Designing a minibinder against lincosamide nucleotidyltransferase

This site on lincosamide nucleotidyltransferase A/C/D/E poses a mixed chemical problem: aspartates and arginines lie close together among aromatic side chains. A binder has to cover the nonpolar surfaces while accommodating both kinds of charge and compensating polar groups for the water they lose.

Target sequence: MTGDEVVRLLATLADDGIRVWVAGGWAVDALVGRTTRPHGDLDVAVDAAQLPQSLDLLRRAGFAVTVDWSPARLELRHADGRCLDVHPVEFAADGGGVQRGHEGPDFDYAPDGFTSGTIAGASVPCLSARQQLAFRRGYPPRPVDEHDVALLRPLAASAG

Starting binder, 63 residues: MLTPEEALRIAEAKHGVRDVELELVERTELLVKFLDSKGNYYGLKRAPGEEEWTVFLAAPRFD

Predicted structure:
């Protein structure tokens, strides 16, 4: 997926009224304002109340569910090789939320866990640096996690 | 004790996970946790006295 493809997909969802935020490696790029590494897929957080609407729209756009970790996550693939990971979030009144786990722990989103960044010159909603760092704890880091953490730490420190 | 090959077969059957290699993170008689080559962090668990393994996500995993 290119940055232009990411922006077009986000716009398609948002135009249908879906609340969506970039997560994962693309969210690091969004906060840095440039491409920092290759990305194999796109991670997004969506409002869990809009998950059926989101999946219907993505199916019409040619994506099929290939890995099902409901309620926590769905992995979708397009025939052209594009890959998308959908993370449903149940929002609370304070602006934070919870991603319900699959047979395991739930995952918490802080109220300040959502912000905006830049991909391919467009403003996009994305996870904050603090929220992204929180999600990279609790498991052995891969080299891409070390890369992302090094970029996120100064951003989280300056977001004061 | 559950082997990496058995764990992968169960995850494939239940969730469609395929074409990955597993790195063992933790193993006991009732719990096995893996990091797979695609970055998924998940495990298999069972209650004392049960034979069936339940697959669970241990982290939300972002790539």
């Amino acid at each position: 997926m290119t940055g232009d493809e990411v922006v077009r997909l986000l716009a398609t969802l948002a135009d249908d009224g879906i609340r969506v935020w970039v997560a994962g490696g693309w969210a690091v790029d969004a906060l840095v304002g440039r491409t920092t590494r290759p990305h194999g897929d796109l991670d997004v957080a969506v409002d869990a109340a809009q998950l059926p609407q989101s999946l219907d729209l993505l199916r019409r756009a040619g994506f099929a569910v290939t890995v099902d970790w409901s309620p926590a996550r769905l992995e979708l693939r397009h025939a052209d090789g594009r890959c998308l990971d959908v993370h449903p979030v149940e929002f609370a009144a304070d602006g934070g939320g919870v991603q319900r786990g699959h047979e395991g722990p739930d995952f918490d989103y802080a109220p300040d866990g959502f912000t905006s960044g830049t991909i391919a010159g467009a403003s996009v909603p994305c996870l904050s640096a603090r929220q992204q760092l929180a999600f990279r704890r609790g498991y052995p880091p891969r080299p891409v996690d070390e890369h992302d953490v090094a970029l996120l730490r100064p951003l989280a420190a300056s977001a004061g | 004790m559950l082997t990496p090959e058995e764990a992968l077969r169960i995850a494939e059957a239940k969730h469609g996970v395929r074409d990955v290699e597993l790195e063992l993170v933790e193993r006991t008689e009732l719990l096995v946790k893996f990091l797979d080559s695609k970055g998924n962090y998940y495990g298999l668990k069972r209650a004392p006295g049960e034979e069936e393994w339940t697959v669970f996500l241990a982290a939300p995993r972002f790539d």

All structures and outcomes here are computed, so each verdict reflects a predicted interface and not a measured affinity. Each design makes one replacement in the best design so far and is compared with it.

Design 1. Problem: What follows from L57→K in the binder's fourth strand? Solution: The replacement is predicted to destabilize the complex and is dropped. L57 rests against target W69 and H102 and shares a backbone hydrogen bond with H102. With lysine, no reliable binding arrangement emerges, so its contacts are unknown. A charged side chain probably suits this aromatic patch poorly.

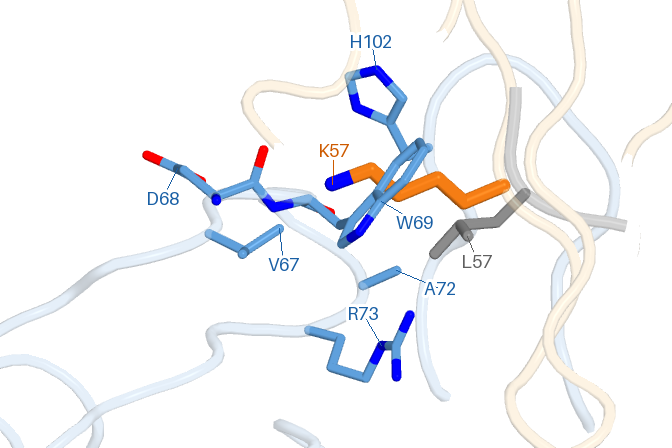
L57→K, overlaid on the earlier pose near target W69 and H102, with the old side chain gray, the new one orange and target residues blue. In every panel, a dashed line is a polar contact in that particular model; some don't hold up in repeat predictions, and the text doesn't count them.

Design 2. Problem: How does G39→D in the binder's third strand fare? Solution: It scores about level and is not kept. Glycine only grazes target R142, whereas aspartate forms a salt bridge with it. Binder D63 meanwhile loses its own bridge to that arginine and gains hydrogen bonds to the backbone of target G40 and D41. The gains and losses may cancel.

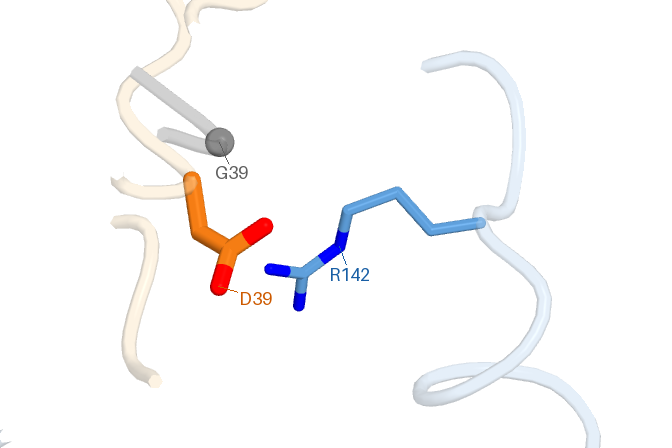
G39→D beside target R142.

Design 3. Problem: Does N40→S, also in the third strand, alter predicted affinity? Solution: Little change is expected, and N40 stays. Both side chains form a hydrogen bond with target R73, suggesting that either small polar group can serve.

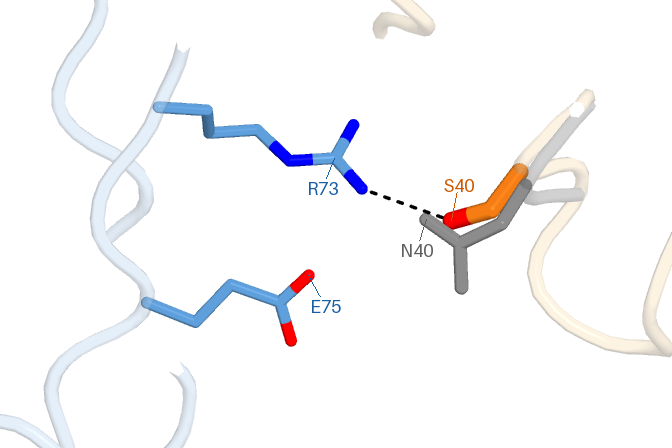
N40→S with target R73 and E75.

Design 4. Problem: R61→D reverses a charge in the binder's terminal loop; what is the result? Solution: The predicted effect is neutral, so R61 remains. Arginine forms salt bridges with target D41 and D85 but lies against the positive target R73. Aspartate gives up those bridges and pairs with R73, apparently an even trade in this region of mixed charge.

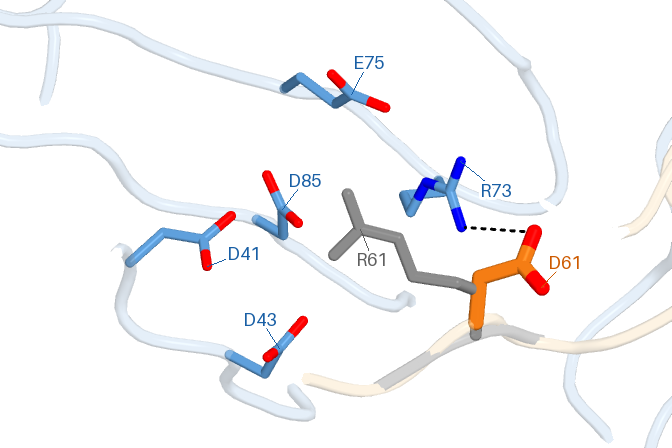
R61→D among target D41, R73 and D85.

Design 5. Problem: What does D63→E do at the binder's last residue? Solution: Predicted affinity holds steady, and the replacement is set aside. The longer side chain trades a salt bridge with target R142 for one with target R37 and touches target D41. Backbone hydrogen bonds to target G25, R37 and D43 persist, which may explain the tolerance.

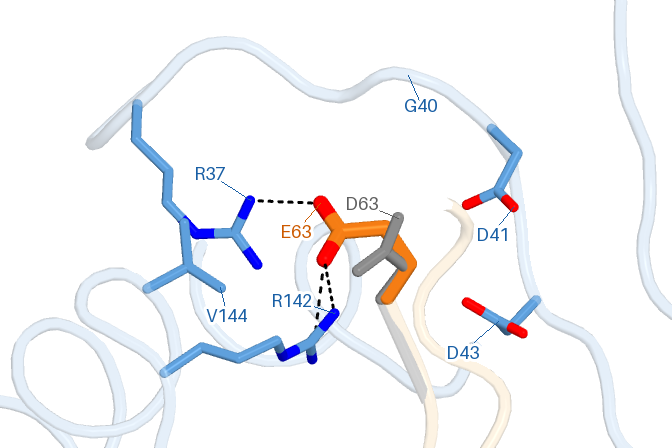
D63→E near target R37, D41, D43 and R142.

Design 6. Problem: How does R61→K in the terminal loop compare? Solution: It scores alongside the best design so far and is not adopted. Lysine reproduces arginine's salt bridges with target D41 and D85, as well as its closeness to target R73. The balance of attraction and repulsion seems unchanged.

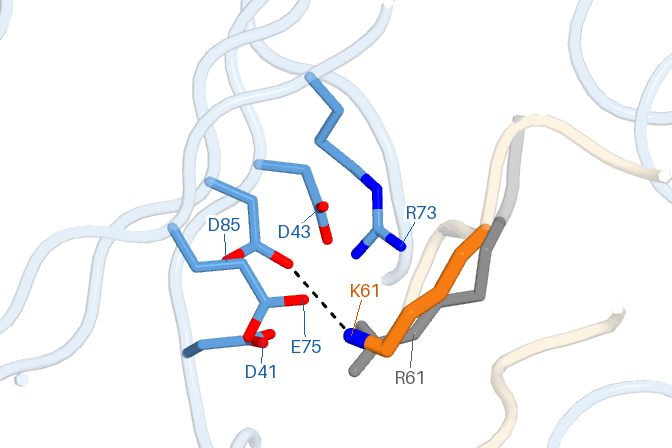
R61→K with target D41, R73 and D85.

Design 7. Problem: What happens with F56→P in the binder's fourth strand? Solution: This is expected to reduce affinity, so F56 stays. Its ring lies against target E103 and G104, while the proline variant cannot be placed on the target with confidence. Proline removes the ring and a backbone hydrogen bond donor, and may distort the strand next to binder L57.

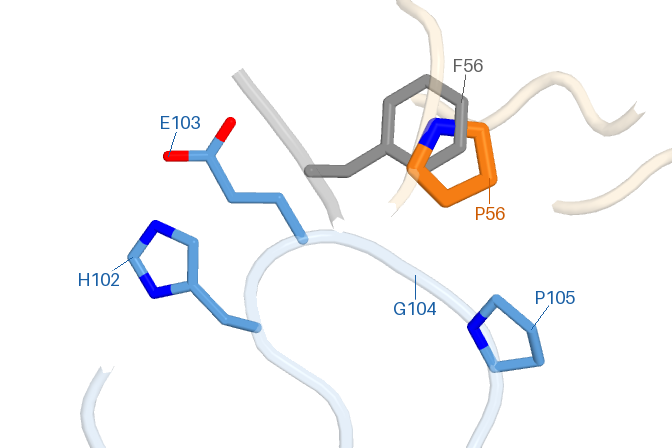
F56→P beside target H102, E103, G104 and P105.

Design 8. Problem: What is the effect of H15→N in the binder's first helix? Solution: It is predicted to stabilize the complex and is carried forward. Like histidine, asparagine touches target W69 and forms hydrogen bonds with target H102 and the backbone of target D68. It gives up packing against H102 but adds a bond between its own backbone and that of D68. The smaller side chain may let the main chains meet more closely.

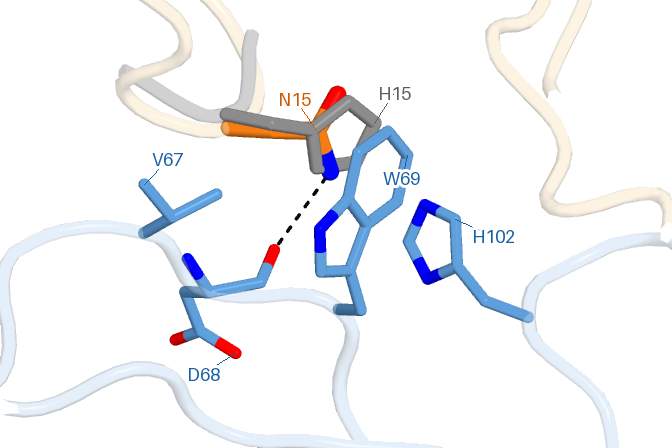
H15→N with target D68, W69 and H102.

Design 9. Problem: With N15 in place, what does D63→N do at the binder's end? Solution: Predicted stability is about the same, and D63 is retained. The amide forms hydrogen bonds with target D41 and R142, removing a like-charge encounter with D41, while the backbone bonds remain. These contacts look helpful, and they do not explain the level result.

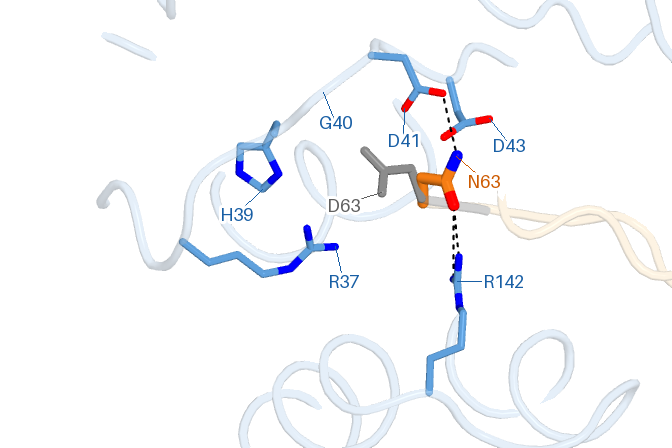
D63→N near target R37, D41, D43 and R142.

Design 10. Problem: How does G16→Q, in the loop after the binder's first helix, fare? Solution: The predicted effect is negative, and G16 stays. Glycine only brushes target T66 and V67. Glutamine contacts target W69 and H102, with hydrogen bonds to both, but binder N15 loses its hold on those residues and a bond to the target D68 backbone. The added side chain appears to displace its neighbour.

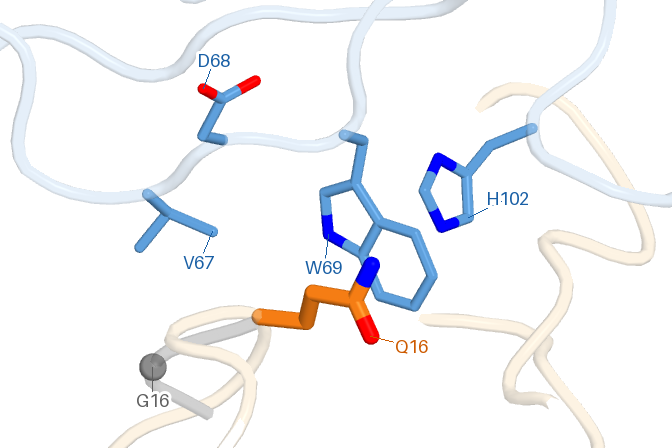
G16→Q near target D68, W69 and H102, with the old binder overlaid on the new pose.

Design 11. Problem: What comes of R61→G, which removes a side chain from the terminal loop? Solution: It is expected to enhance affinity and joins N15 in the best design so far. In the model containing N15, R61 no longer shows its earlier salt bridges and scarcely reaches target R73. Glycine forms a backbone hydrogen bond with R73. Less bulk or greater flexibility may allow that approach; losing the positive charge seems insufficient, since aspartate brought no gain earlier.

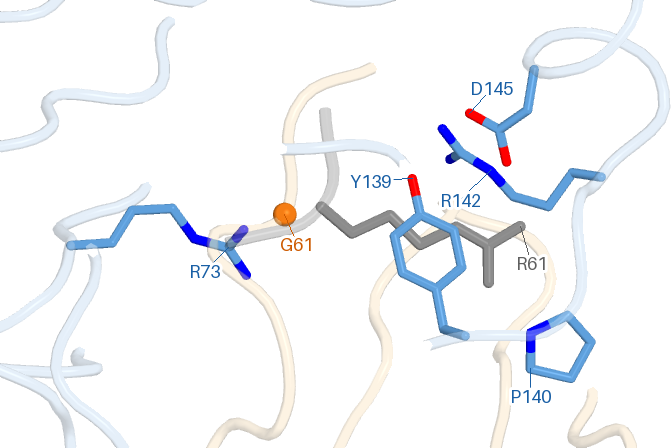
R61→G with target R73, Y139 and R142.

Design 12. Problem: What does D63→N do now that the binder carries G61? Solution: It scores above the best design so far and is kept. Asparagine exchanges the salt bridge with target R142 for a hydrogen bond and removes the negative side-chain charge near target D41. It also restores a backbone bond to target G25, absent from the preceding model. The same replacement was neutral alongside R61, so its value appears to depend on the rest of the loop.

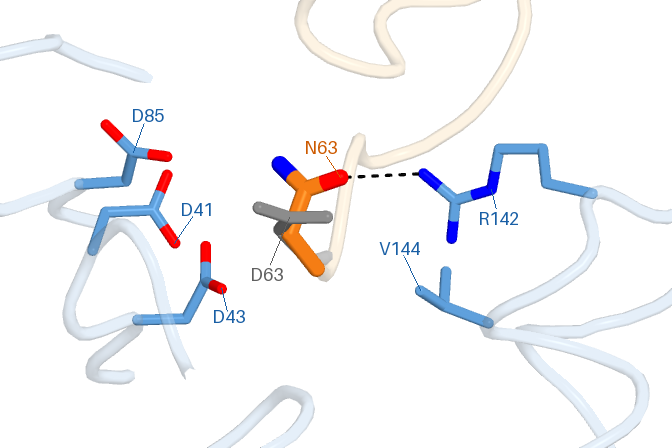
D63→N among target D41, D43, D85 and R142.

Design 13. Problem: How does E12→Q in the binder's first helix turn out? Solution: The predicted effect is strongly negative, and E12 is retained. Neither residue makes a lasting contact with the target, so the contacts offer no explanation. An effect within the binder itself is possible, but unproven.

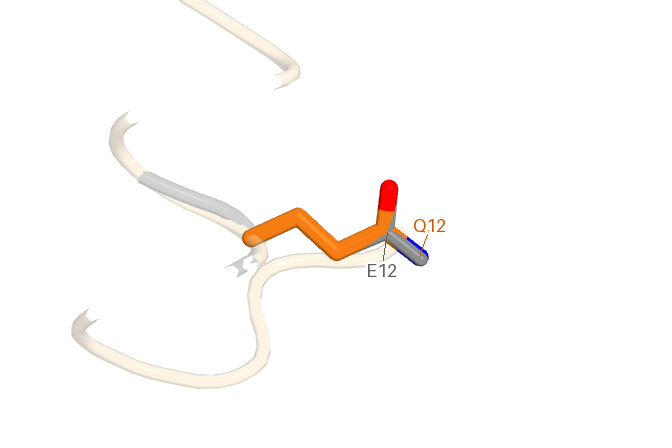
E12→Q, with no target residue near enough to draw.

Design 14. Problem: What follows from F62→L in the terminal loop? Solution: Leucine is expected to reduce affinity and is discarded. Phenylalanine fills a pocket lined by target A23, G24, D43, H87, L127 and F135, of which leucine reaches only H87 and F135. The residue's backbone bond moves from target R142 to R136. Binder G39 also loses its bond to target R142, and binder N63 its bonds to target G25 and R37. The ring probably positions the whole tail.

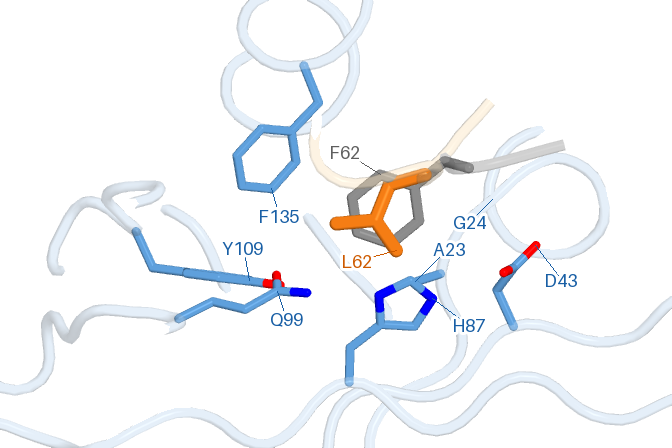
F62→L with target A23, G24, D43, H87 and F135.

Design 15. Problem: What does K38→P do in the loop before the binder's third strand? Solution: It is predicted to destabilize the complex greatly, so K38 stays. Lysine sits near the like charge of target R77, whereas proline only skims target R142. Elsewhere, binder N15 loses its hydrogen bonds to target D68 and H102. Proline may reshape the loop and shift the binder, outweighing any relief from repulsion.

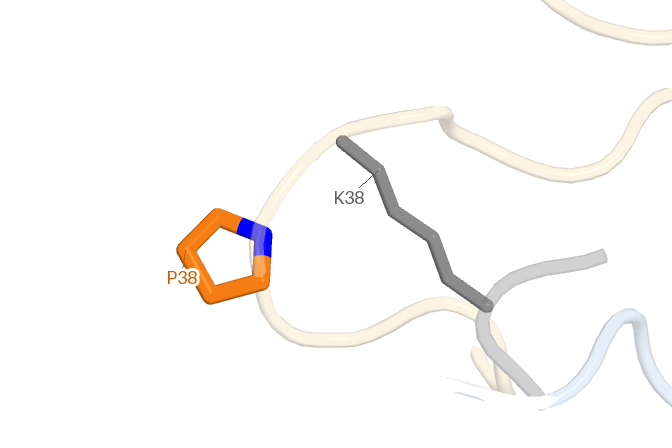
K38→P, with the old binder overlaid on the new pose and no target residue near enough to draw.

Design 16. Problem: How does L57→D in the fourth strand compare? Solution: It scores far below the best design so far and is dropped. Leucine contacts target W69 and bonds to the backbone of target H102, while the aspartate variant has no dependable placement. Since lysine also lowered predicted affinity, the position probably needs nonpolar surface more than either charge.

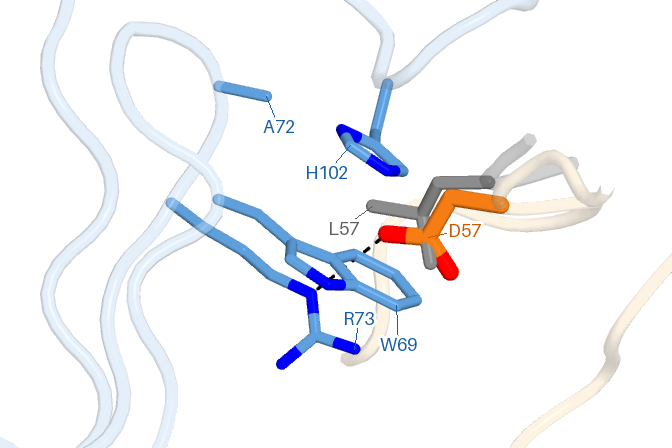
L57→D near target W69, A72, R73 and H102.

Design 17. Problem: With N63 present, what is the effect of G61→K in the terminal loop? Solution: The replacement is predicted to destabilize the complex, and G61 remains. Lysine gives up glycine's backbone bond to target R73 and makes only glancing contact with target D43, R73 and H87. Binder G39 loses its bond to target R142 as well. Lysine matched arginine earlier, which fits the inference that this loop sits better without a long side chain here.

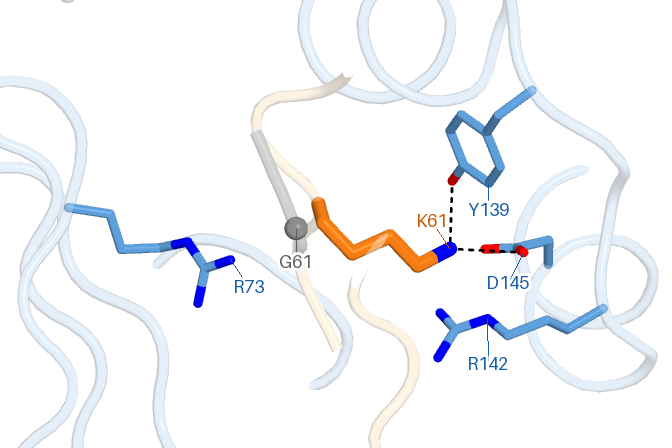
G61→K with target R73, Y139 and R142.

The best design overall carries H15→N, R61→G and D63→N. It scores far above the starting binder, and its interface is predicted with confidence.

Final sequence: MLTPEEALRIAEAKNGVRDVELELVERTELLVKFLDSKGNYYGLKRAPGEEEWTVFLAAPGFN

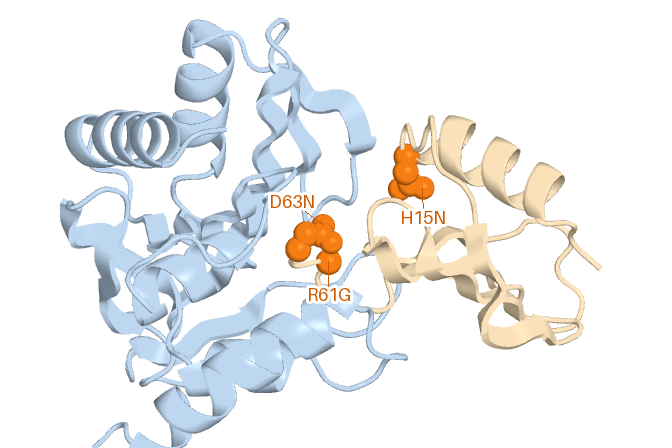
The final complex, with the target pale blue, the binder pale orange and side chains that differ from the start as orange spheres.

What does this target want from a binder? Around target W69, the predictions favor nonpolar cover from binder L57, accompanied by V17, Y42 and V55, whose roles are inferred from contacts alone. Binder F56 continues that surface onto target E103 and G104. Nearby, they favor a compact amide at binder position 15, bonding to target D68 and H102, with glycine beside it at position 16.

In the binder's tail, the predictions favor an aromatic ring at position 62, flanked by glycine at 61 and, given that glycine, asparagine at 63. This arrangement offers backbone hydrogen bonds to target G25, R37, D43, R73 and R142. Binder position 40 accepts asparagine or serine, and rearranging salt bridges brings no predicted gain.

The predictions argue against charge at binder position 57, proline at 38 or 56, glutamine at 16 and the smaller leucine at 62. They also favor keeping binder E12, even though it has no steady contact with the target.